A nanobody against a CsbD-like protein, mutation by mutation

The surface this nanobody covers combines helix and loop, with an aromatic pair, several polar side chains and a few acids. It belongs to a CsbD-like domain-containing protein from Nitrosomonadales. Every structure here is modeled, and every statement about binding is a prediction from those models, not a measurement.

Target sequence: MNWDHIENNWDDFKGKIKQNWTEISDQQLEMVAGKRDRFARVIQRTYHIGPSEAELQLSDWQNSQINIDGHFYARSPLLHKHF

Starting nanobody: EVQLLESGGGLVQPGGSLRLSCAASGRTSSAKVMGWFRQAPGKGREFVATIRKYGDSTYYGDSVKGRFTISRDNSKNTAYLQMNSLRAEDTAVYYCAAARGYYRLDAGPEAYNYWGQGTQVTVSS

Numbering runs sequentially along each chain, without an antibody scheme. The site spans two stretches of the target, Gln19 to Glu23 and Thr46 to Ile49, plus the helical residues Glu53, Leu56, Gln57 and Asp60. Each round mutates the running best, initially the starting nanobody.

Round 1. Tyr103Ile, in CDR3, brings a large predicted gain and becomes the running best. The tyrosine packs against target Thr22, whereas isoleucine only grazes Thr22 and Glu23. Contacts alone do not explain the gain, though a compact, branched side chain may suit the loop better.

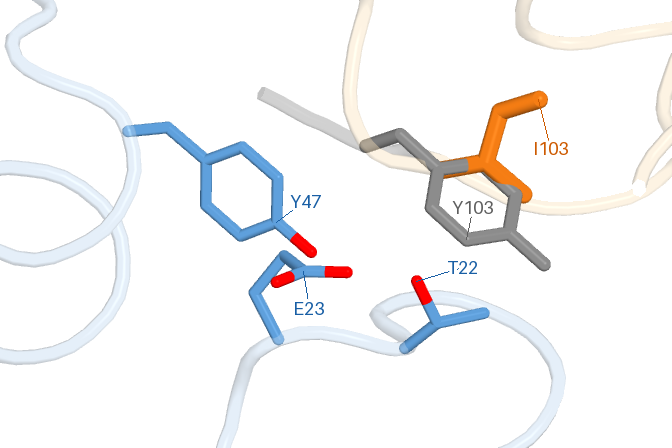
Tyr103Ile near target Thr22, Glu23 and Tyr47, with the old side chain gray, the new one orange and the target's residues blue. Dashes in these pictures mark polar contacts in a single prediction; only those that persist from model to model count as bonds in the text.

Round 2. Arg52Tyr, in CDR2, leaves predicted affinity about the same and is not kept. In the running best, the arginine only brushes target Tyr47, Ile49 and Gln57; tyrosine rests against Glu53. Binder Ser57 and Arg104 add contacts, but binder Tyr54 loses its packing on target Leu56 and Gln57, so the changes may cancel.

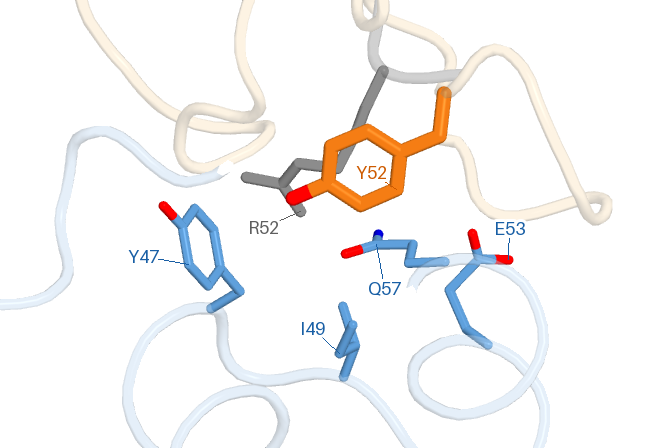
Arg52Tyr with target Tyr47, Ile49, Glu53 and Gln57.

Round 3. Arg52Leu in CDR2 with Tyr102Ser in CDR3 is expected to hurt badly. The model cannot place this variant reliably. Binder Tyr102 normally packs against target Asn20, Trp21, Tyr47 and Gln57, while its backbone hydrogen-bonds to Asn20, Thr22 and Tyr47. Serine could hardly fill that space, though either mutation may contribute.

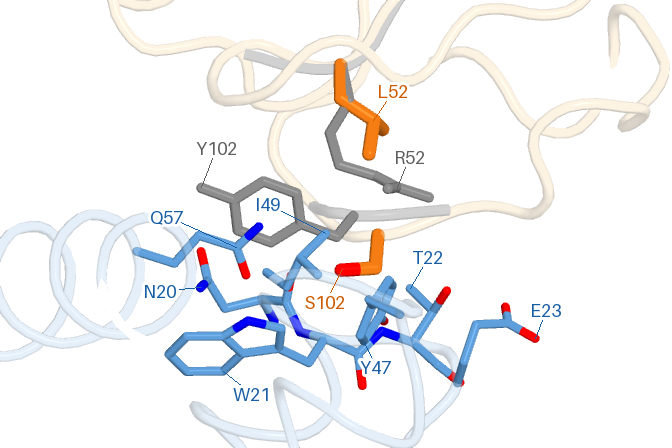
Tyr102Ser and Arg52Leu laid onto the earlier pose, with target residues including Asn20, Trp21 and Tyr47.

Round 4. With Lys32Leu in CDR1 and Gly55Pro in CDR2, predicted affinity decreases sharply, and no trustworthy pose emerges. Leucine cannot make the lysine's salt bridge to target Asp60, and proline restricts the backbone where glycine lay near target Glu53. Their effects cannot be separated.

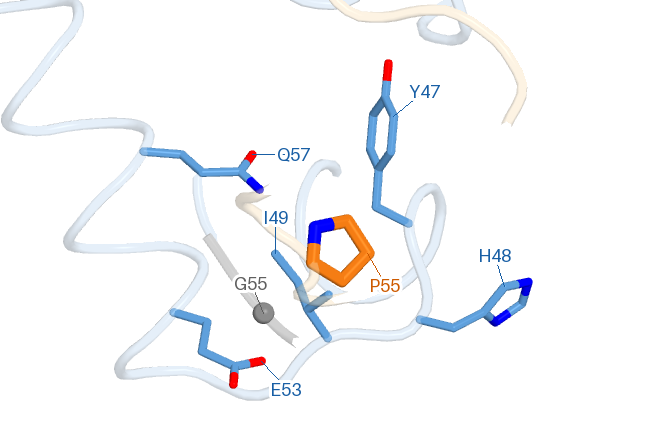
Gly55Pro laid onto the earlier pose, with target Tyr47, His48, Ile49, Glu53 and Gln57.

Round 5. Gly55Leu alone makes a much poorer predicted binder. Leucine packs on target Glu53 and Leu56, where glycine hardly touched, but neighboring binder Tyr54 loses its packing on target Gln57. This part of CDR2 may need glycine's small size or backbone freedom more than extra contact.

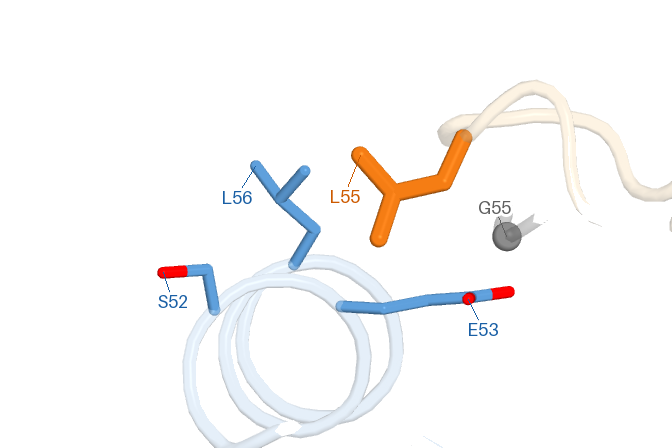
Gly55Leu with target Ser52, Glu53 and Leu56.

Round 6. Arg52Tyr returns with Ala99Ser in CDR3, and predicted affinity increases; both mutations join the running best. Tyr52 again lies against target Glu53. Binder Lys32 gains a hydrogen bond to target Asn20, and Ser57 and Arg104 gain packing on target Glu53 and Tyr47, while Tyr54 and Arg104 give up other contacts. Since Arg52Tyr alone was neutral, Ser99 appears to matter in this pairing. Neither alanine nor serine there steadily touches the target, so the effect is presumably indirect.

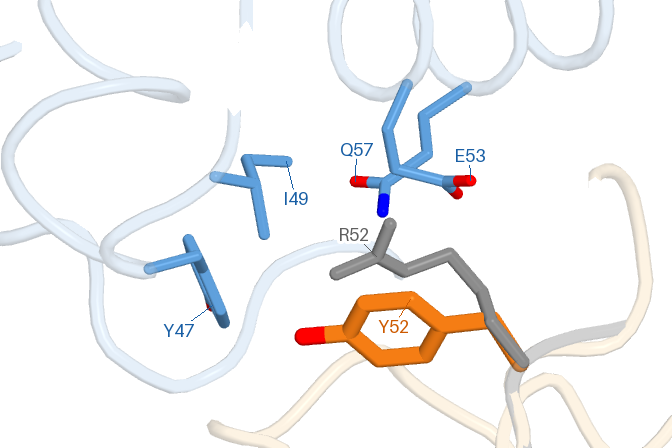
Arg52Tyr, with the old binder laid onto the new pose, beside target Tyr47, Ile49, Glu53 and Gln57.

Round 7. Asp56Gly, in CDR2, is a predicted loss. Both residues make only glancing contact with target Glu53, so the interface offers no explanation. A second consecutive glycine might leave the loop too flexible.

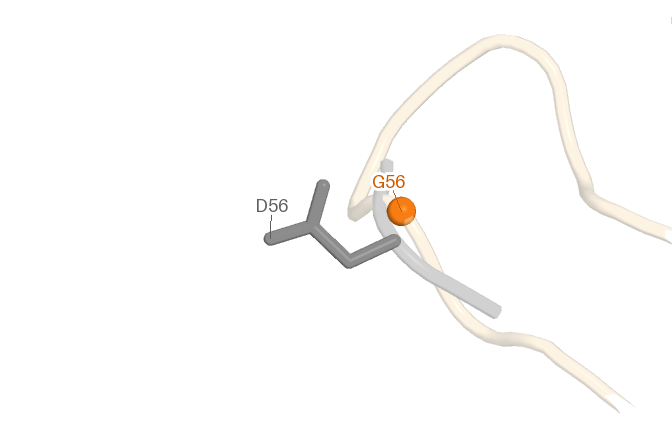
Asp56Gly, with no target residue close enough to be drawn.

Round 8. Gly55Ser in CDR2 and Gly101Arg in CDR3 together produce a large predicted loss. Both add contacts that the glycines lacked: serine hydrogen-bonds to target Glu53, while arginine bonds to the Gln19 backbone and packs on Gln19 and Thr22. However, binder Tyr102 loses a backbone hydrogen bond to target Thr22, and both it and binder Lys32 pick up target Asp60, with Lys32 releasing Asn20. The new bonds may come at the cost of the original fit.

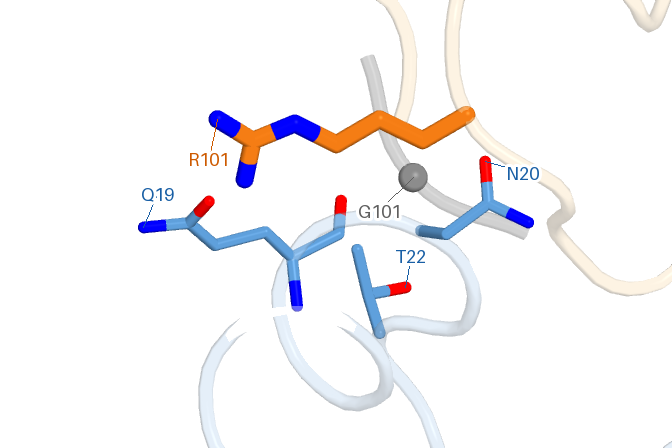
Gly101Arg with target Gln19, Asn20 and Thr22.

Round 9. Ser57Arg in CDR2 plus Ile103Val in CDR3 is expected to hurt. Arginine still packs on target Glu53 but lacks serine's hydrogen bond, and forms no salt bridge despite its opposite charge. Valine skims the same target residues as isoleucine. The missing bond is a plausible cause, but neither mutation is tested alone.

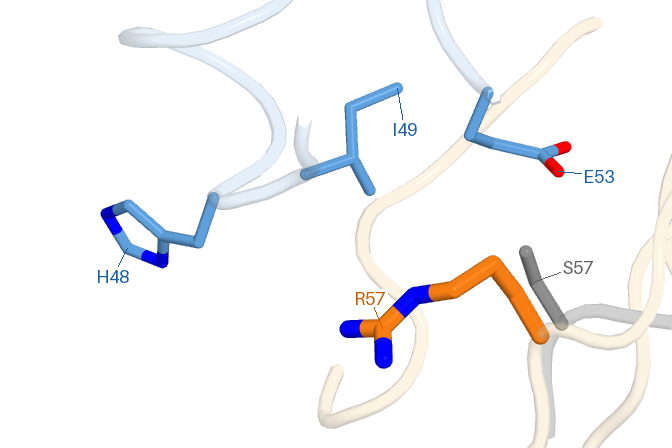
Ser57Arg with target His48, Ile49 and Glu53.

Round 10. Predicted affinity decreases steeply with Tyr54Ile in CDR2 and Tyr102Pro in CDR3. No dependable pose remains. The pair removes the ring resting on target Asp60 and the ring at the center of the site. Proline also lacks a backbone NH, which could disrupt pairing with the target's Asn20 to Thr22 stretch.

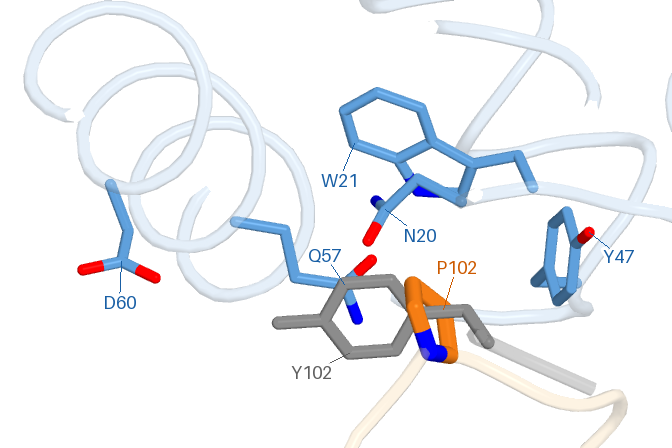
Tyr102Pro with target Asn20, Trp21, Tyr47, Gln57 and Asp60.

Round 11. Arg104Glu, in CDR3, gives a poorer predicted binder. Arginine packs on target Tyr47 and His48 and hydrogen-bonds to His48. Glutamate gives up these contacts and sits near target Glu23, where like charges probably repel. Binder Tyr52 and Ser57 also lose their packing on target Glu53.

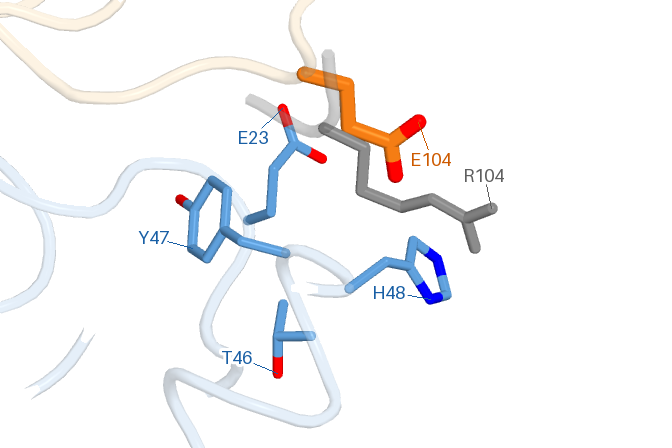
Arg104Glu with target Glu23, Thr46, Tyr47 and His48.

Round 12. Tyr52Leu is expected to hurt considerably. Leucine packs on target Glu53 just as tyrosine does, so the contacts leave the drop unexplained. Tyrosine and arginine both have long reach and polar tips, which may suit this partly charged patch better than a shorter, purely hydrophobic side chain.

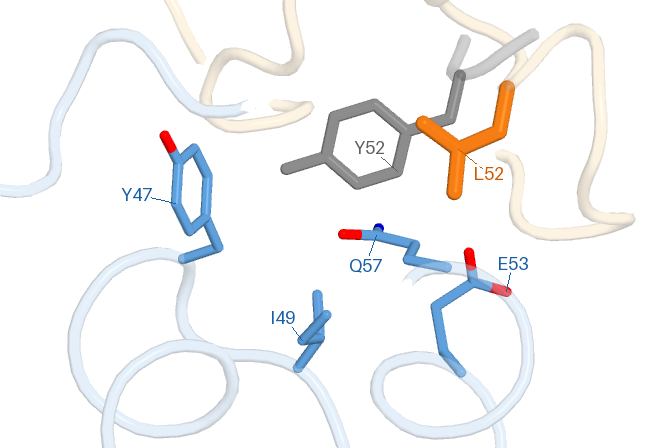
Tyr52Leu with target Tyr47, Ile49, Glu53 and Gln57.

Round 13. With Ile103Arg, predicted affinity decreases. Arginine replaces isoleucine's light touch with a hydrogen bond to target Thr22, and two backbone hydrogen bonds appear elsewhere. Yet binder Tyr52 and Ser57 stop packing on target Glu53, suggesting that the longer side chain shifts how the nanobody sits.

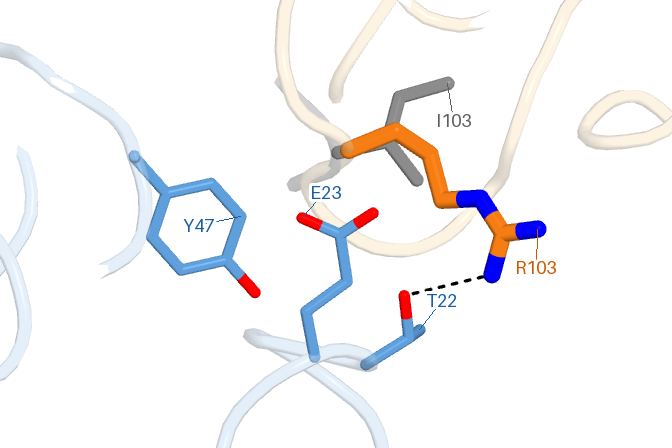
Ile103Arg with target Thr22, Glu23 and Tyr47.

Round 14. Asp56Ser in CDR2 with Ala111Asp in CDR3 makes little predicted difference and is not kept. Serine, like aspartate, scarcely meets target Glu53. Asp111 puts negative charge near target Glu23, where alanine had no steady contact. Binder Arg104 gains packing and a backbone hydrogen bond with Glu23, perhaps offsetting the repulsion.

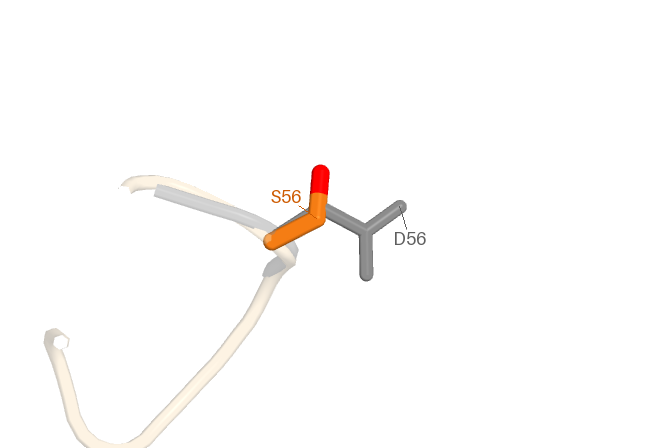
Asp56Ser, with no target residue near enough to be drawn.

Round 15. Ile103Gly leads to a large predicted loss. Of isoleucine's faint contacts with target Thr22, Glu23 and Tyr47, only the last survives, and binder Lys32 loses its hydrogen bond to target Asn20. Isoleucine may serve mainly to steady the backbone next to Tyr102, which flexible glycine would do poorly.

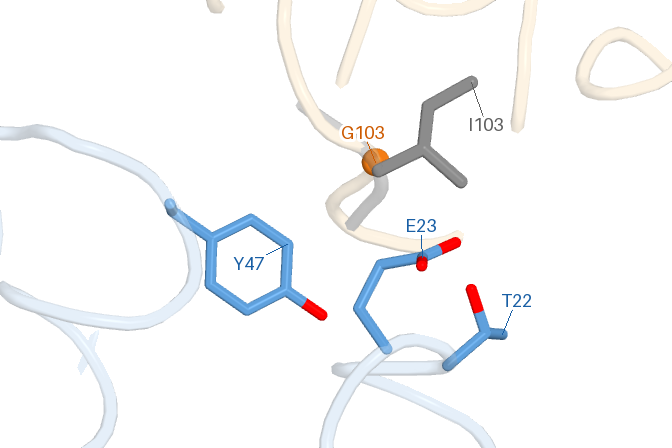
Ile103Gly with target Thr22, Glu23 and Tyr47.

Round 16. Tyr102Arg yields a far poorer predicted binder, which the model cannot dock with confidence. This single mutation isolates the position's importance. A flexible, charged side chain seems a poor substitute for a flat ring lying against target Trp21 and Tyr47.

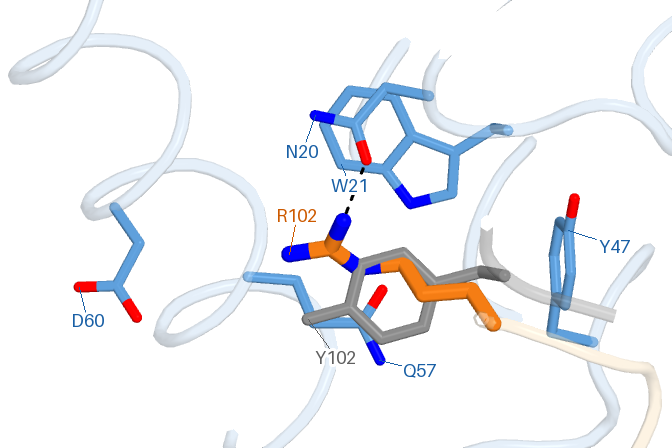
Tyr102Arg with target Asn20, Trp21, Tyr47, Gln57 and Asp60.

Round 17. Tyr102Ile with Arg104Met, both in CDR3, is another large predicted loss. Isoleucine keeps the tyrosine's packing partners and backbone bonds, though it may fill the space less well. Methionine packs on target Glu23 and Tyr47 but loses arginine's hold on His48, and binder Tyr52 stops packing on target Glu53. Either mutation could be responsible.

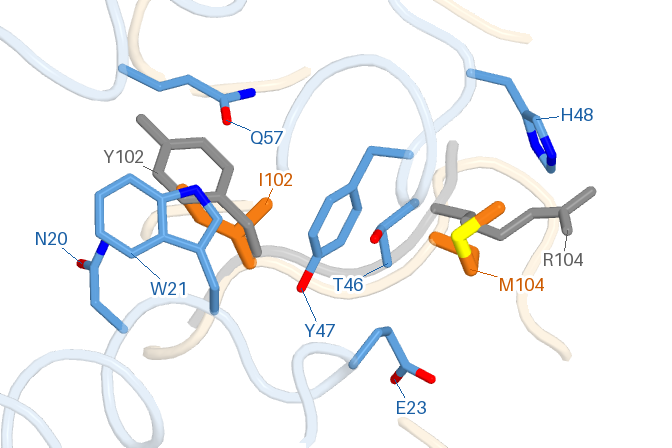
Tyr102Ile and Arg104Met with target residues including Trp21, Glu23, Tyr47 and His48.

Round 18. Combining Tyr52Leu in CDR2 with Gly101Glu in CDR3 greatly decreases predicted affinity and leaves no credible pose. Leucine was already costly alone. Glutamate might crowd target Gln19, Asn20 and Thr22, which glycine only brushes, but its share is unknown.

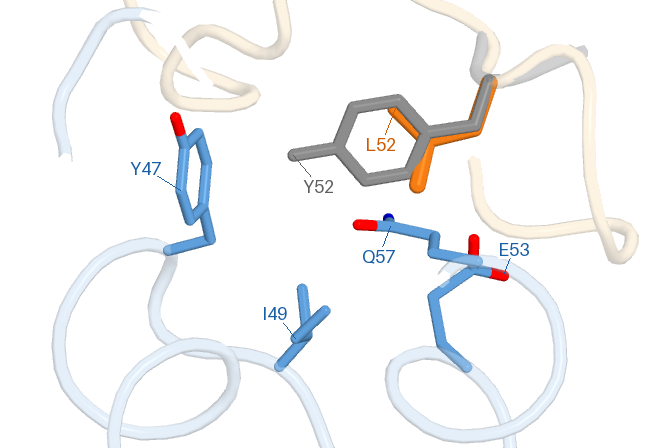
Tyr52Leu laid onto the earlier pose, with target Tyr47, Ile49, Glu53 and Gln57.

Round 19. Gly55Lys and Ser57Pro, both in CDR2, are together expected to hurt severely. Lysine finds no steady partner, although glycine lay close to target Glu53 and Leu56. Proline keeps serine's packing on Glu53 but loses its hydrogen bond. Both may also strain the loop.

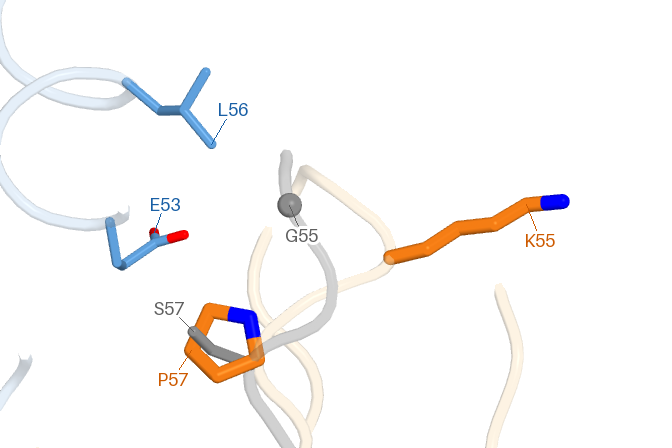
Ser57Pro and Gly55Lys with target Glu53 and Leu56.

The best design overall comes from round 6 and carries Arg52Tyr, Ala99Ser and Tyr103Ile. It is a much better predicted binder than the start, with a confidently modeled interface.

Final nanobody: EVQLLESGGGLVQPGGSLRLSCAASGRTSSAKVMGWFRQAPGKGREFVATIYKYGDSTYYGDSVKGRFTISRDNSKNTAYLQMNSLRAEDTAVYYCAASRGYIRLDAGPEAYNYWGQGTQVTVSS

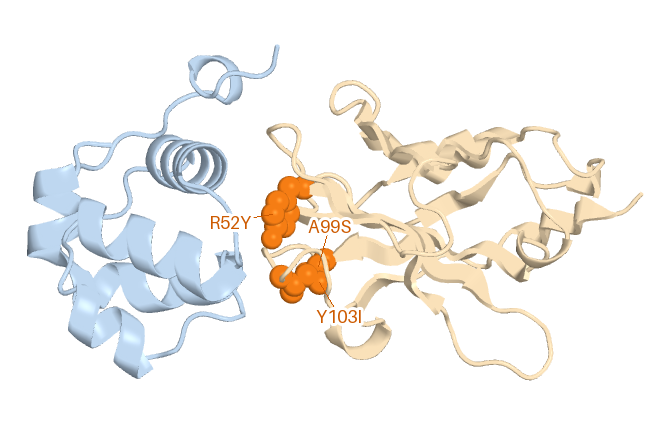
The final complex, with the target pale blue, the binder pale orange and side chains that differ from the start as orange spheres.

For this target, the predictions favor an interface built around binder Tyr102, its ring against target Trp21 and Tyr47 and its backbone paired with Asn20 and Thr22. Beside it, they favor compact, branched isoleucine at 103 and arginine at 104, reaching target Tyr47 and His48. In CDR2, Tyr52 (paired with Ser99 in CDR3) packs on target Glu53, and the small hydroxyl side chain of Ser57 hydrogen-bonds to it. Binder Tyr54 on target Asp60 and Lys32 on target Asn20 complete the interface, though neither is tested alone.

The predictions argue against leucine at binder position 52, an acid at 104, glycine at 56 or 103, and replacing Tyr102. They also favor keeping Gly55 and, less certainly, Gly101. Added contacts are a poor guide here, since several variants gain hydrogen bonds or packing and still lose predicted affinity.